The binder covers a patch of loops and short strands on the ferredoxin subunit of a non-heme iron oxygenase from Actinomycetota, where charged side chains lie beside a stretch rich in proline and other nonpolar residues. All structures and outcomes here are computed predictions, and none comes from an experiment.

The target: MTELTRLCALDDIDPEAGLRVDVGELRIALVRIDDDVYAIGDRCSHADVSLADGEVDVDDCAIECPKHGSLFSLTTGEPLSMPAVRPVPVYSIEVVGPDVMLRPAAADQAPDVPAQESS

The starting antibody Fv: VH: EVQLVESGAEVKKPGASVKVSCKASGYTSTNASMHWVRQAPGQRLEWMGWIFFKNGHKKYSQKFQDRVTITRDTSASTAYMELSSLRSEDTAIYYCARMPYYEEEIGGELVLIFDYYWGQGTLVTVSS VL: QSALTQPASVSGSPGQSITISCTGTSSNIGRYDVVSWFQQHPGKAPKLMLYDVSKRASGVSSRFSGSKSGNTASLTISGLQAEDEADYYCSSKEGFQQIVFGGGTKLTVL

Here is the predicted structure of the unmutated complex.
């Protein structure tokens, strides 16, 4: 089992809005819709702007880049509209009590002893 | 080189529907959006909607959303626009426009280069 | 629906510079950096000249330039030539995922 990293409190994220958090080299946009939290790369793949500052499209589960209006899926990181054409990373998170926690990438898991399945 | 070829001109009666096709050649990437824009005689360009080929995500103009349907066939590189409940004021040239692009490194920075390619236009005449 | 406002016509002499304005609102031009300009000769489909406010489409002369300030975008054509005589349309994103066009400007080269 790999260690979770605390990103923020759930209540730090306004409803239907984004919050940028930085952890190590990662720049993450956290987006809250109802009780669900999504985590994608914060850097728009088309321009160097913060996706966390964009408007949330609840119906499409997406966030709009504030500069050129490209729509990014919160579940896949893929652009749903032009001009962006490259996806942003999607991060695995979970809410533990009052806290939003980052799961490490599956590729970072290395067992010391008999292998454990990540999930 | 991208070329967009639209279906031929149509004459329709009020209340009918029309379906215009737009086939792309010379560019097969699904990383493209297709827009539908119409222009009545002597009038401005009017955006009707778009569809993104890769995933089928689409948006319609608020004016047309009750009457327009935009679809695509990725294997045929073809988009379709269907307009129902036609009226005489729907008489217009209907254009498709596709935004193909590519990435290019300029000054050590990755830059998207893109252009709109327009179809030749499809005249739809609605007369009673 | 909210249209972008362009002058109905502009004229200039060969070699001069002219500017076509495109005025919107804080929900379109003032919000996004996605203004495009299209040239349309009579009987022809529109052709993209500029995108993202100021970027020229492939093969477009450096005589064409674009800018914006607040809610107004501008297309400037320097060294005006006879073939520049056409209709010009601006477009922008408006609100959530909508596209709007200006009413068009007829450029006459005298």
């Amino acid at each position: 089992m790999t260690e979770l990293t605390r990103l923020c409190a759930l209540d730090d994220i306004d409803p239907e809005a984004g919050l940028r958090v930085d952890v190590g080299e990662l720049r993450i946009a956290l987006v809250r819709i109802d009780d669900d939290v999504y985590a994608i790369g914060d850097r728009c793949s088309h321009a160097d702007v913060s996706l966390a500052d964009g408007e949330v499209d609840v119906d499409d589960c997406a966030i709009e880049c504030p500069k050129h209006g490209s729509l990014f899926s919160l579940t896949t990181g893929e652009p749903l509209s032009m001009p962006a054409v490259r996806p942003v990373p999607v991060y695995s998170i979970e809410v533990v009590g009052p806290d939003v926690m980052l799961r490490p990438a599956a590729a970072d898991q290395a067992p010391d002893v008999p292998a454990q399945e990540s999930s | 080189e991208v070329q967009l070829v639209e279906s031929g001109a149509e004459v329709k009666k009020p209340g009918a529907s029309v379906k215009v096709s737009c086939k792309a050649s010379g560019y097969t990437s699904t990383n493209a959006s297709m827009h539908w824009v119409r222009q009545a005689p002597g009038q401005r360009l009017e955006w009707m909607g778009w569809i993104f080929f890769k995933n089928g995500h689409k948006k319609y103009s608020q004016k047309f959303q009750d009457r327009v349907t935009i679809t695509r066939d990725t294997s045929a590189s073809t988009a379709y626009m269907e307009l129902s409940s036609l009226r005489s004021e729907d008489t217009a040239i209907y254009y498709c426009a596709r935004m193909p692009y590519y990435e290019e490194e300029i000054g050590g920075e990755l830059v998207l280069i893109f252009d709109y390619y327009w179809g030749q236009g499809t005249l739809v005449t609605v007369s009673s | 629906q909210s249209a972008l406002t362009q002058p109905a016509s502009v004229s200039g002499s060969p070699g001069q510079s002219i500017t076509i304005s495109c005025t919107g609102t804080s929900s379109n031009i003032g919000r996004y950096d996605v203004v495009s300009w299209f040239q349309q000769h009579p009987g022809k489909a529109p052709k993209l000249m500029l995108y993202d406010v100021s970027k020229r489409a492939s093969g477009v002369s450096s005589r064409f330039s674009g800018s914006k300030s607040g809610n107004t975008a501008s297309l400037t054509i320097s060294g005006l030539q006879a073939e520049d005589e056409a209709d010009y349309y601006c477009s922008s994103k408006e609100g959530f995922q909508q596209i709007v066009f200006g009413g068009g400007t007829k450029l006459t080269v005298l």

Numbering runs sequentially along each chain. H: and L: mark the binder's heavy and light chains, and unprefixed residues belong to the target. Each mutant is built on the incumbent, the best design so far, and compared with it.

What does H:H57N + L:Y32R + L:D52N do? H:H57 in CDR-H2 hydrogen-bonds to D60 and touches L80, L:Y32 in CDR-L1 hydrogen-bonds to E64 and rests on G69, and L:D52 grazes H46 and H68. Predicted affinity falls. The mutant has no reliably modelled placement, so contacts cannot explain the loss.

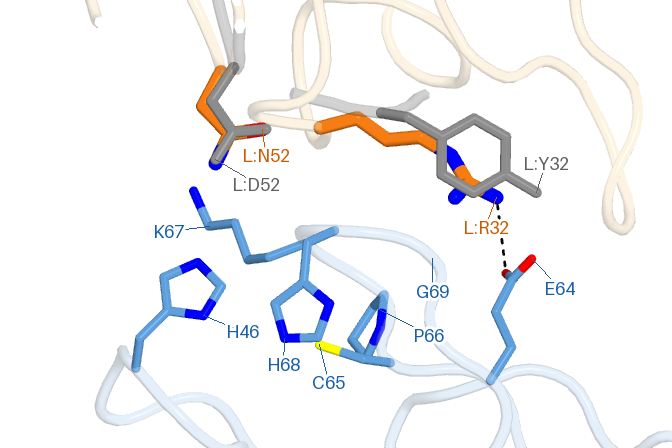
L:Y32R and L:D52N near E64, H46 and H68, with old side chains gray, new ones orange and target residues blue. The close-ups each come from a single predicted structure, whose polar contacts are dashed; only those that persist from model to model count as bonds in the text.

How does H:M99E + H:L112D + L:F96Y fare? In CDR-H3, H:M99 lies against M82 and H:L112 against V85, while L:F96 in CDR-L3 meets E55, D57 and E64. The trio is predicted to strengthen binding and becomes the incumbent. H:E99 only brushes M82 and the other two hold no steady contact, which leaves the gain unexplained.

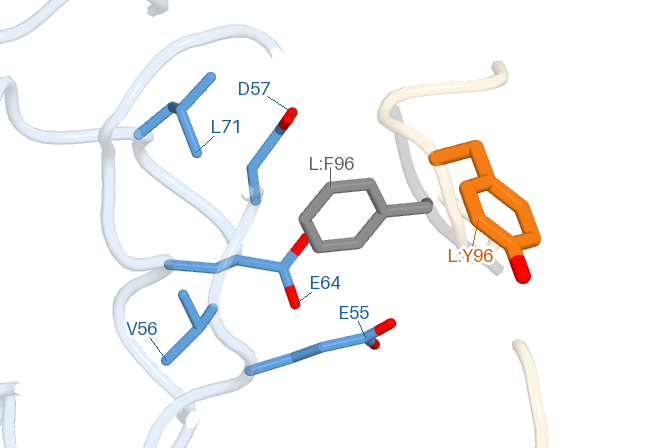
L:F96Y with E55, D57 and E64.

What about H:S29N + H:H57K? H:S29 has no lasting contact, while H:H57 hydrogen-bonds to D60 and the L80 backbone. The pair is predicted to be deleterious. H:N29 stays unengaged, H:K57 just grazes L80, and H:K59 loses its salt bridges to D57 and D60. Letting go of these aspartates may be the cost.

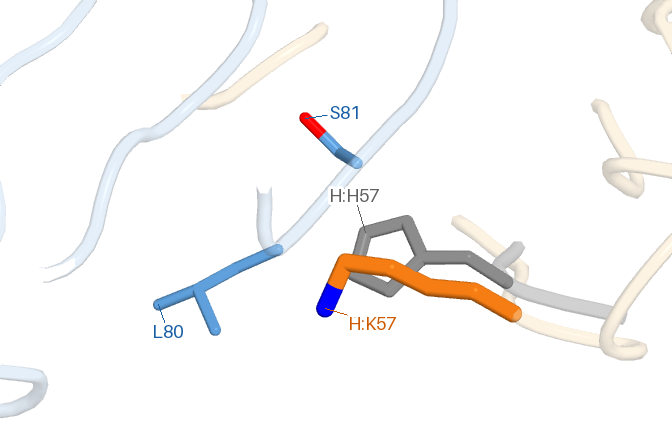
H:H57K near L80 and S81, with the old binder laid onto the new pose.

What follows from L:V34Y + L:K93S + L:Q97G? L:V34 touches H68. In CDR-L3, L:K93 hydrogen-bonds to the backbone of H68, G69 and M82, and L:Q97 to E64, S81 and the G69 backbone. The result is a large predicted loss, with no trustworthy pose. Serine and glycine are probably too short to rebuild that network, though the bulky tyrosine may share the blame.

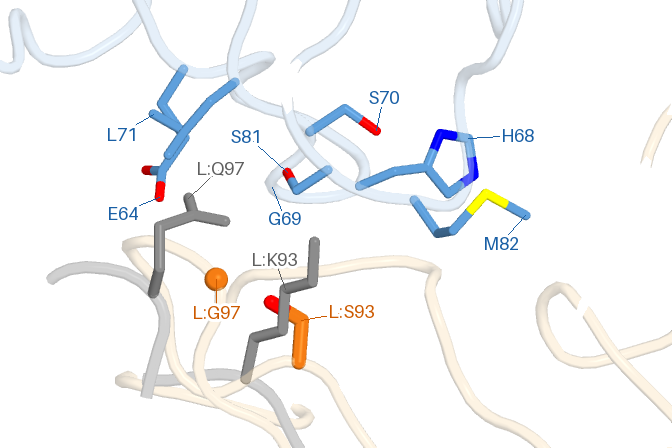
L:K93S and L:Q97G with E64, H68, G69, S81 and M82.

Where does H:N55Y + H:H57L + L:D33Y lead? H:N55 hydrogen-bonds to the P79 backbone, H:H57 to D60 and L80, and L:D33 uses its own backbone to bond with K67 and H68. The mutant is predicted to be neutral and is set aside. H:Y55 hydrogen-bonds to E78, H:L57 keeps only packing, and L:Y33 preserves the backbone bonds, which need no particular side chain. Gains and losses may cancel.

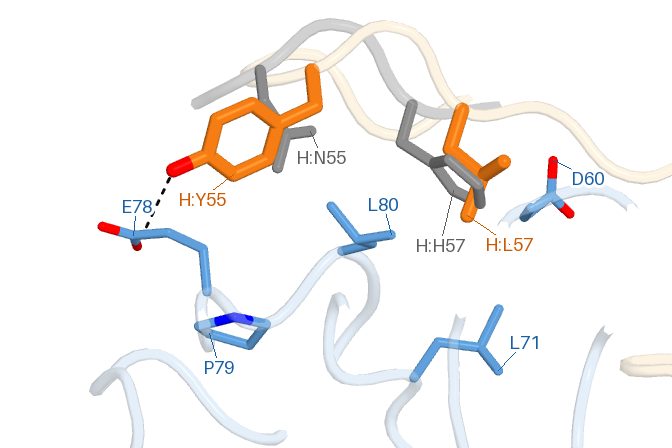
H:H57L and H:N55Y with D60, E78, P79 and L80.

Does L:G95N matter? This CDR-L3 glycine makes no steady contact with the target. Predicted affinity holds about level, and the incumbent stays. The asparagine finds no partner either, which probably explains the indifference.

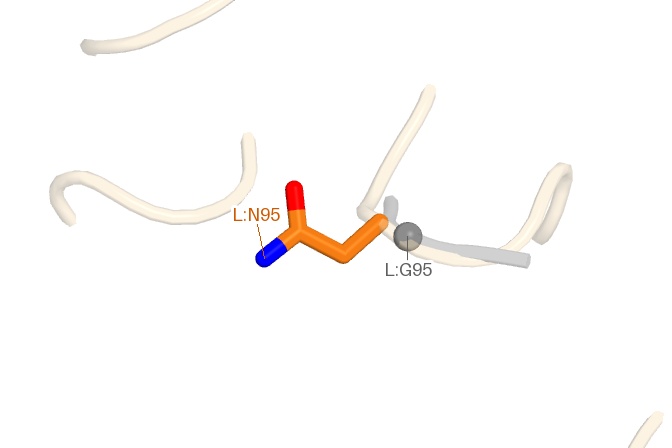
L:G95N, with no target residue close enough to draw.

What comes of H:F114M + L:V34D + L:K93N? H:F114 sits against M82 and P83, L:V34 against H68, and L:K93 bonds to three backbone sites. This mutant is inferior by the score. H:M114 loses contact, L:D34 skims K67 and H68, and L:N93 bonds to E64 instead, while L:Q97 loses E64 and S81. Thinner packing and a disturbed hydrogen-bond network could both contribute.

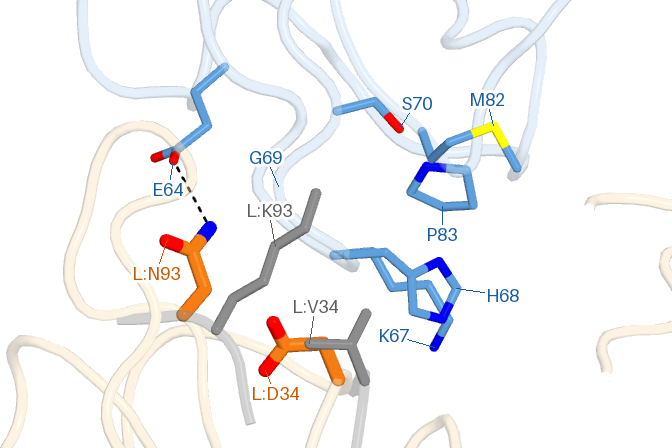
L:K93N and L:V34D with E64, K67, H68, G69 and M82.

How does H:H57K + H:P100S compare? H:H57 holds D60 and L80, and H:P100 in CDR-H3 lightly touches M82. Predicted affinity rises, and both changes are carried forward. H:K57 forms a salt bridge with D60 and lies against L80, while H:S100 still only grazes M82. The same lysine missed D60 when paired with H:S29N, so its value seems to depend on context, perhaps on a loop freed of proline.

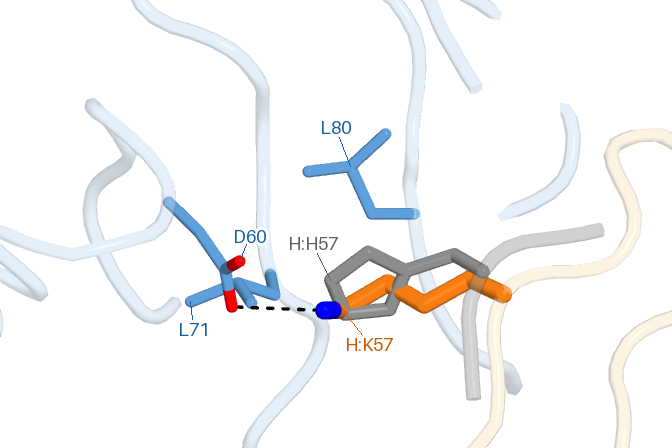
H:H57K with D60, L71 and L80.

What does L:K93N do alone? The lysine lies on G69 and bonds to the backbone of H68, G69 and M82. The change is predicted to weaken binding. L:N93 merely brushes H68 and G69, suggesting that lysine's length and charged tip are needed to reach those carbonyls.

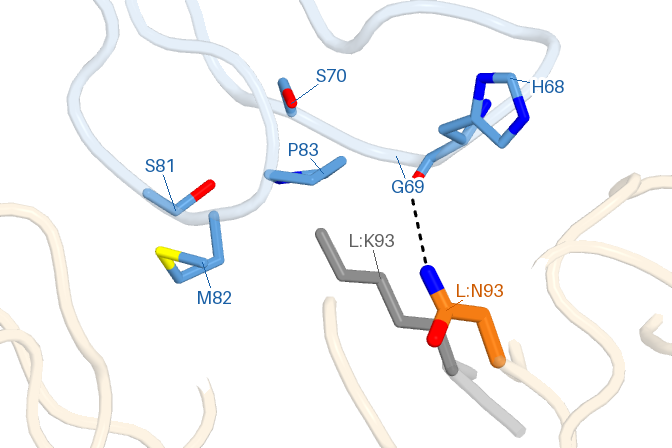
L:K93N with H68, G69 and M82.

And H:E99D + H:S100T? H:E99 now rests against M82, which H:S100 touches lightly. These conservative changes bring a predicted loss. Both new residues only skim M82, and the bonds from H:K54 to V85 and H:K59 to D60 disappear. Aspartate may be too short, or branched threonine may shift the loop.

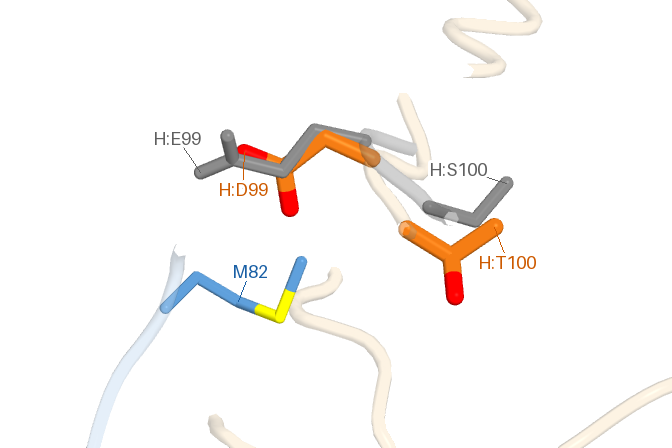
H:E99D and H:S100T beside M82.

What happens with H:N31W + L:R31H + L:Y32I? H:N31 in CDR-H1 touches V85, L:R31 forms salt bridges with E55 and E64, and L:Y32 hydrogen-bonds to E64. Binding is predicted to weaken. H:W31 spreads over P79, M82, A84 and V85, but L:H31 loses the salt bridges and L:I32 packs against P66, K67 and H68 instead. The added packing apparently cannot repay the lost bonds to the glutamates.

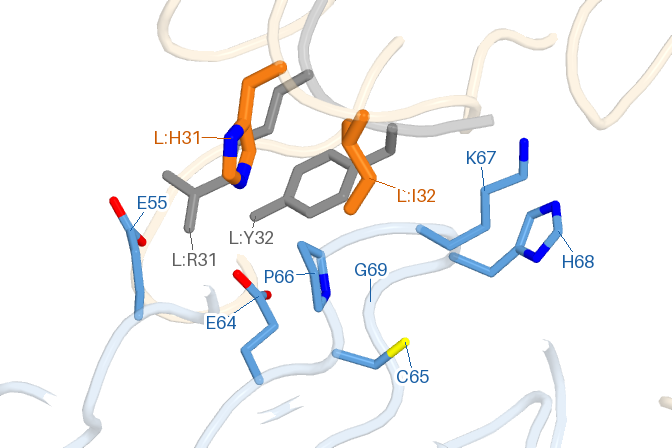
L:Y32I and L:R31H with E55, E64, P66, K67 and H68.

What is the effect of L:V34N? This CDR-L1 valine leans on H68. The change is predicted to be beneficial and joins the incumbent. L:N34 touches H68 only faintly, but L:D52 now settles against it, so the gain may be indirect. Tyrosine and aspartate were tried here only alongside other changes, so their own effects are unknown.

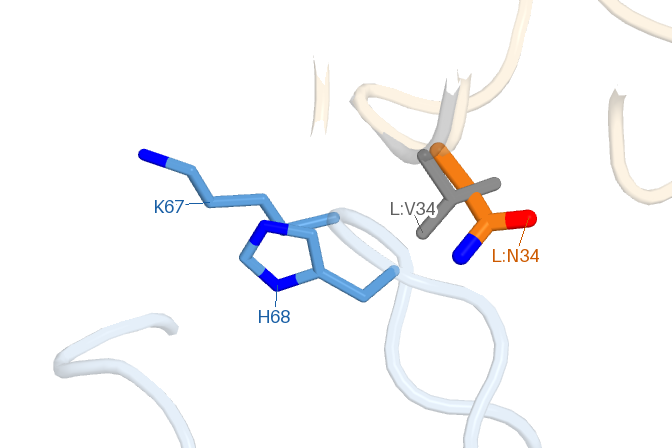
L:V34N beside K67 and H68.

How does H:F52S + L:D33L turn out? H:F52 in CDR-H2 covers L80, S81 and M82, and L:D33 makes backbone bonds to K67 and H68. Predicted affinity falls sharply. H:S52 loses all steady contact, while L:L33 keeps the bond to K67 but only packs against H68. Removing the large nonpolar side chain is the likelier cause, though it is not tested alone.

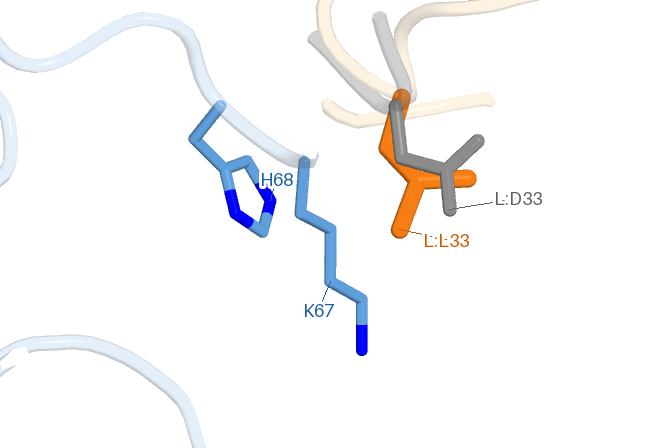
L:D33L beside K67 and H68.

What does H:F52M + H:E105L bring? H:F52 covers L80 through M82, and H:E105 in CDR-H3 has no stable contact. Predicted binding is essentially unchanged, and the incumbent stays. H:M52 covers the same three residues and H:L105 remains unengaged, suggesting that position 52 needs nonpolar bulk more than an aromatic ring.

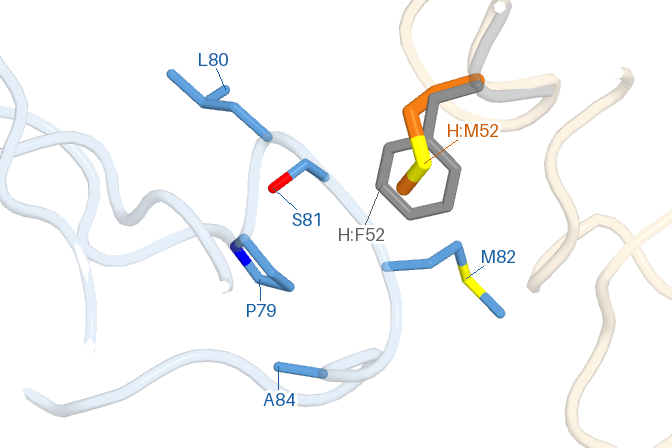
H:F52M with L80, S81 and M82.

The best design carries H:H57K + H:M99E + H:P100S + H:L112D + L:V34N + L:F96Y. It is far superior to the start by the score, and its interface is modelled with confidence.

Its sequence: VH: EVQLVESGAEVKKPGASVKVSCKASGYTSTNASMHWVRQAPGQRLEWMGWIFFKNGKKKYSQKFQDRVTITRDTSASTAYMELSSLRSEDTAIYYCARESYYEEEIGGELVDIFDYYWGQGTLVTVSS VL: QSALTQPASVSGSPGQSITISCTGTSSNIGRYDNVSWFQQHPGKAPKLMLYDVSKRASGVSSRFSGSKSGNTASLTISGLQAEDEADYYCSSKEGYQQIVFGGGTKLTVL

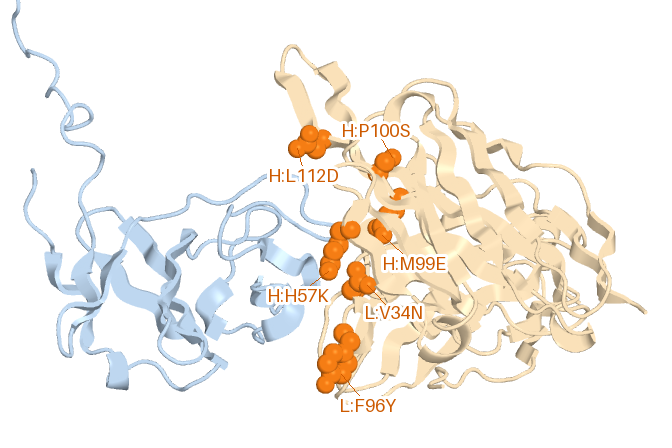
The whole final complex, with the target pale blue, the binder pale orange and side chains that differ from the start as orange spheres.

The predictions favor a binder that covers the nonpolar stretch from L80 to V85 and matches the charges around it. H:W50 and H:Y101 supply aromatic packing, alongside phenylalanine or methionine at H:52. L:R31, L:Y32 and L:Q97 offer positive charge or hydrogen bonds to E55 and E64, and H:K57 pairs with D60. In the final model, H:E103 and H:D112 both form salt bridges with R86. Near H68 and G69, the predictions favor a long lysine at L:93 and asparagine over valine at L:34.

They disfavor shortening L:K93 and, less certainly because the changes came in groups, shrinking H:F52 or L:Q97, or trading the polar bonds to E55 and E64 for more packing.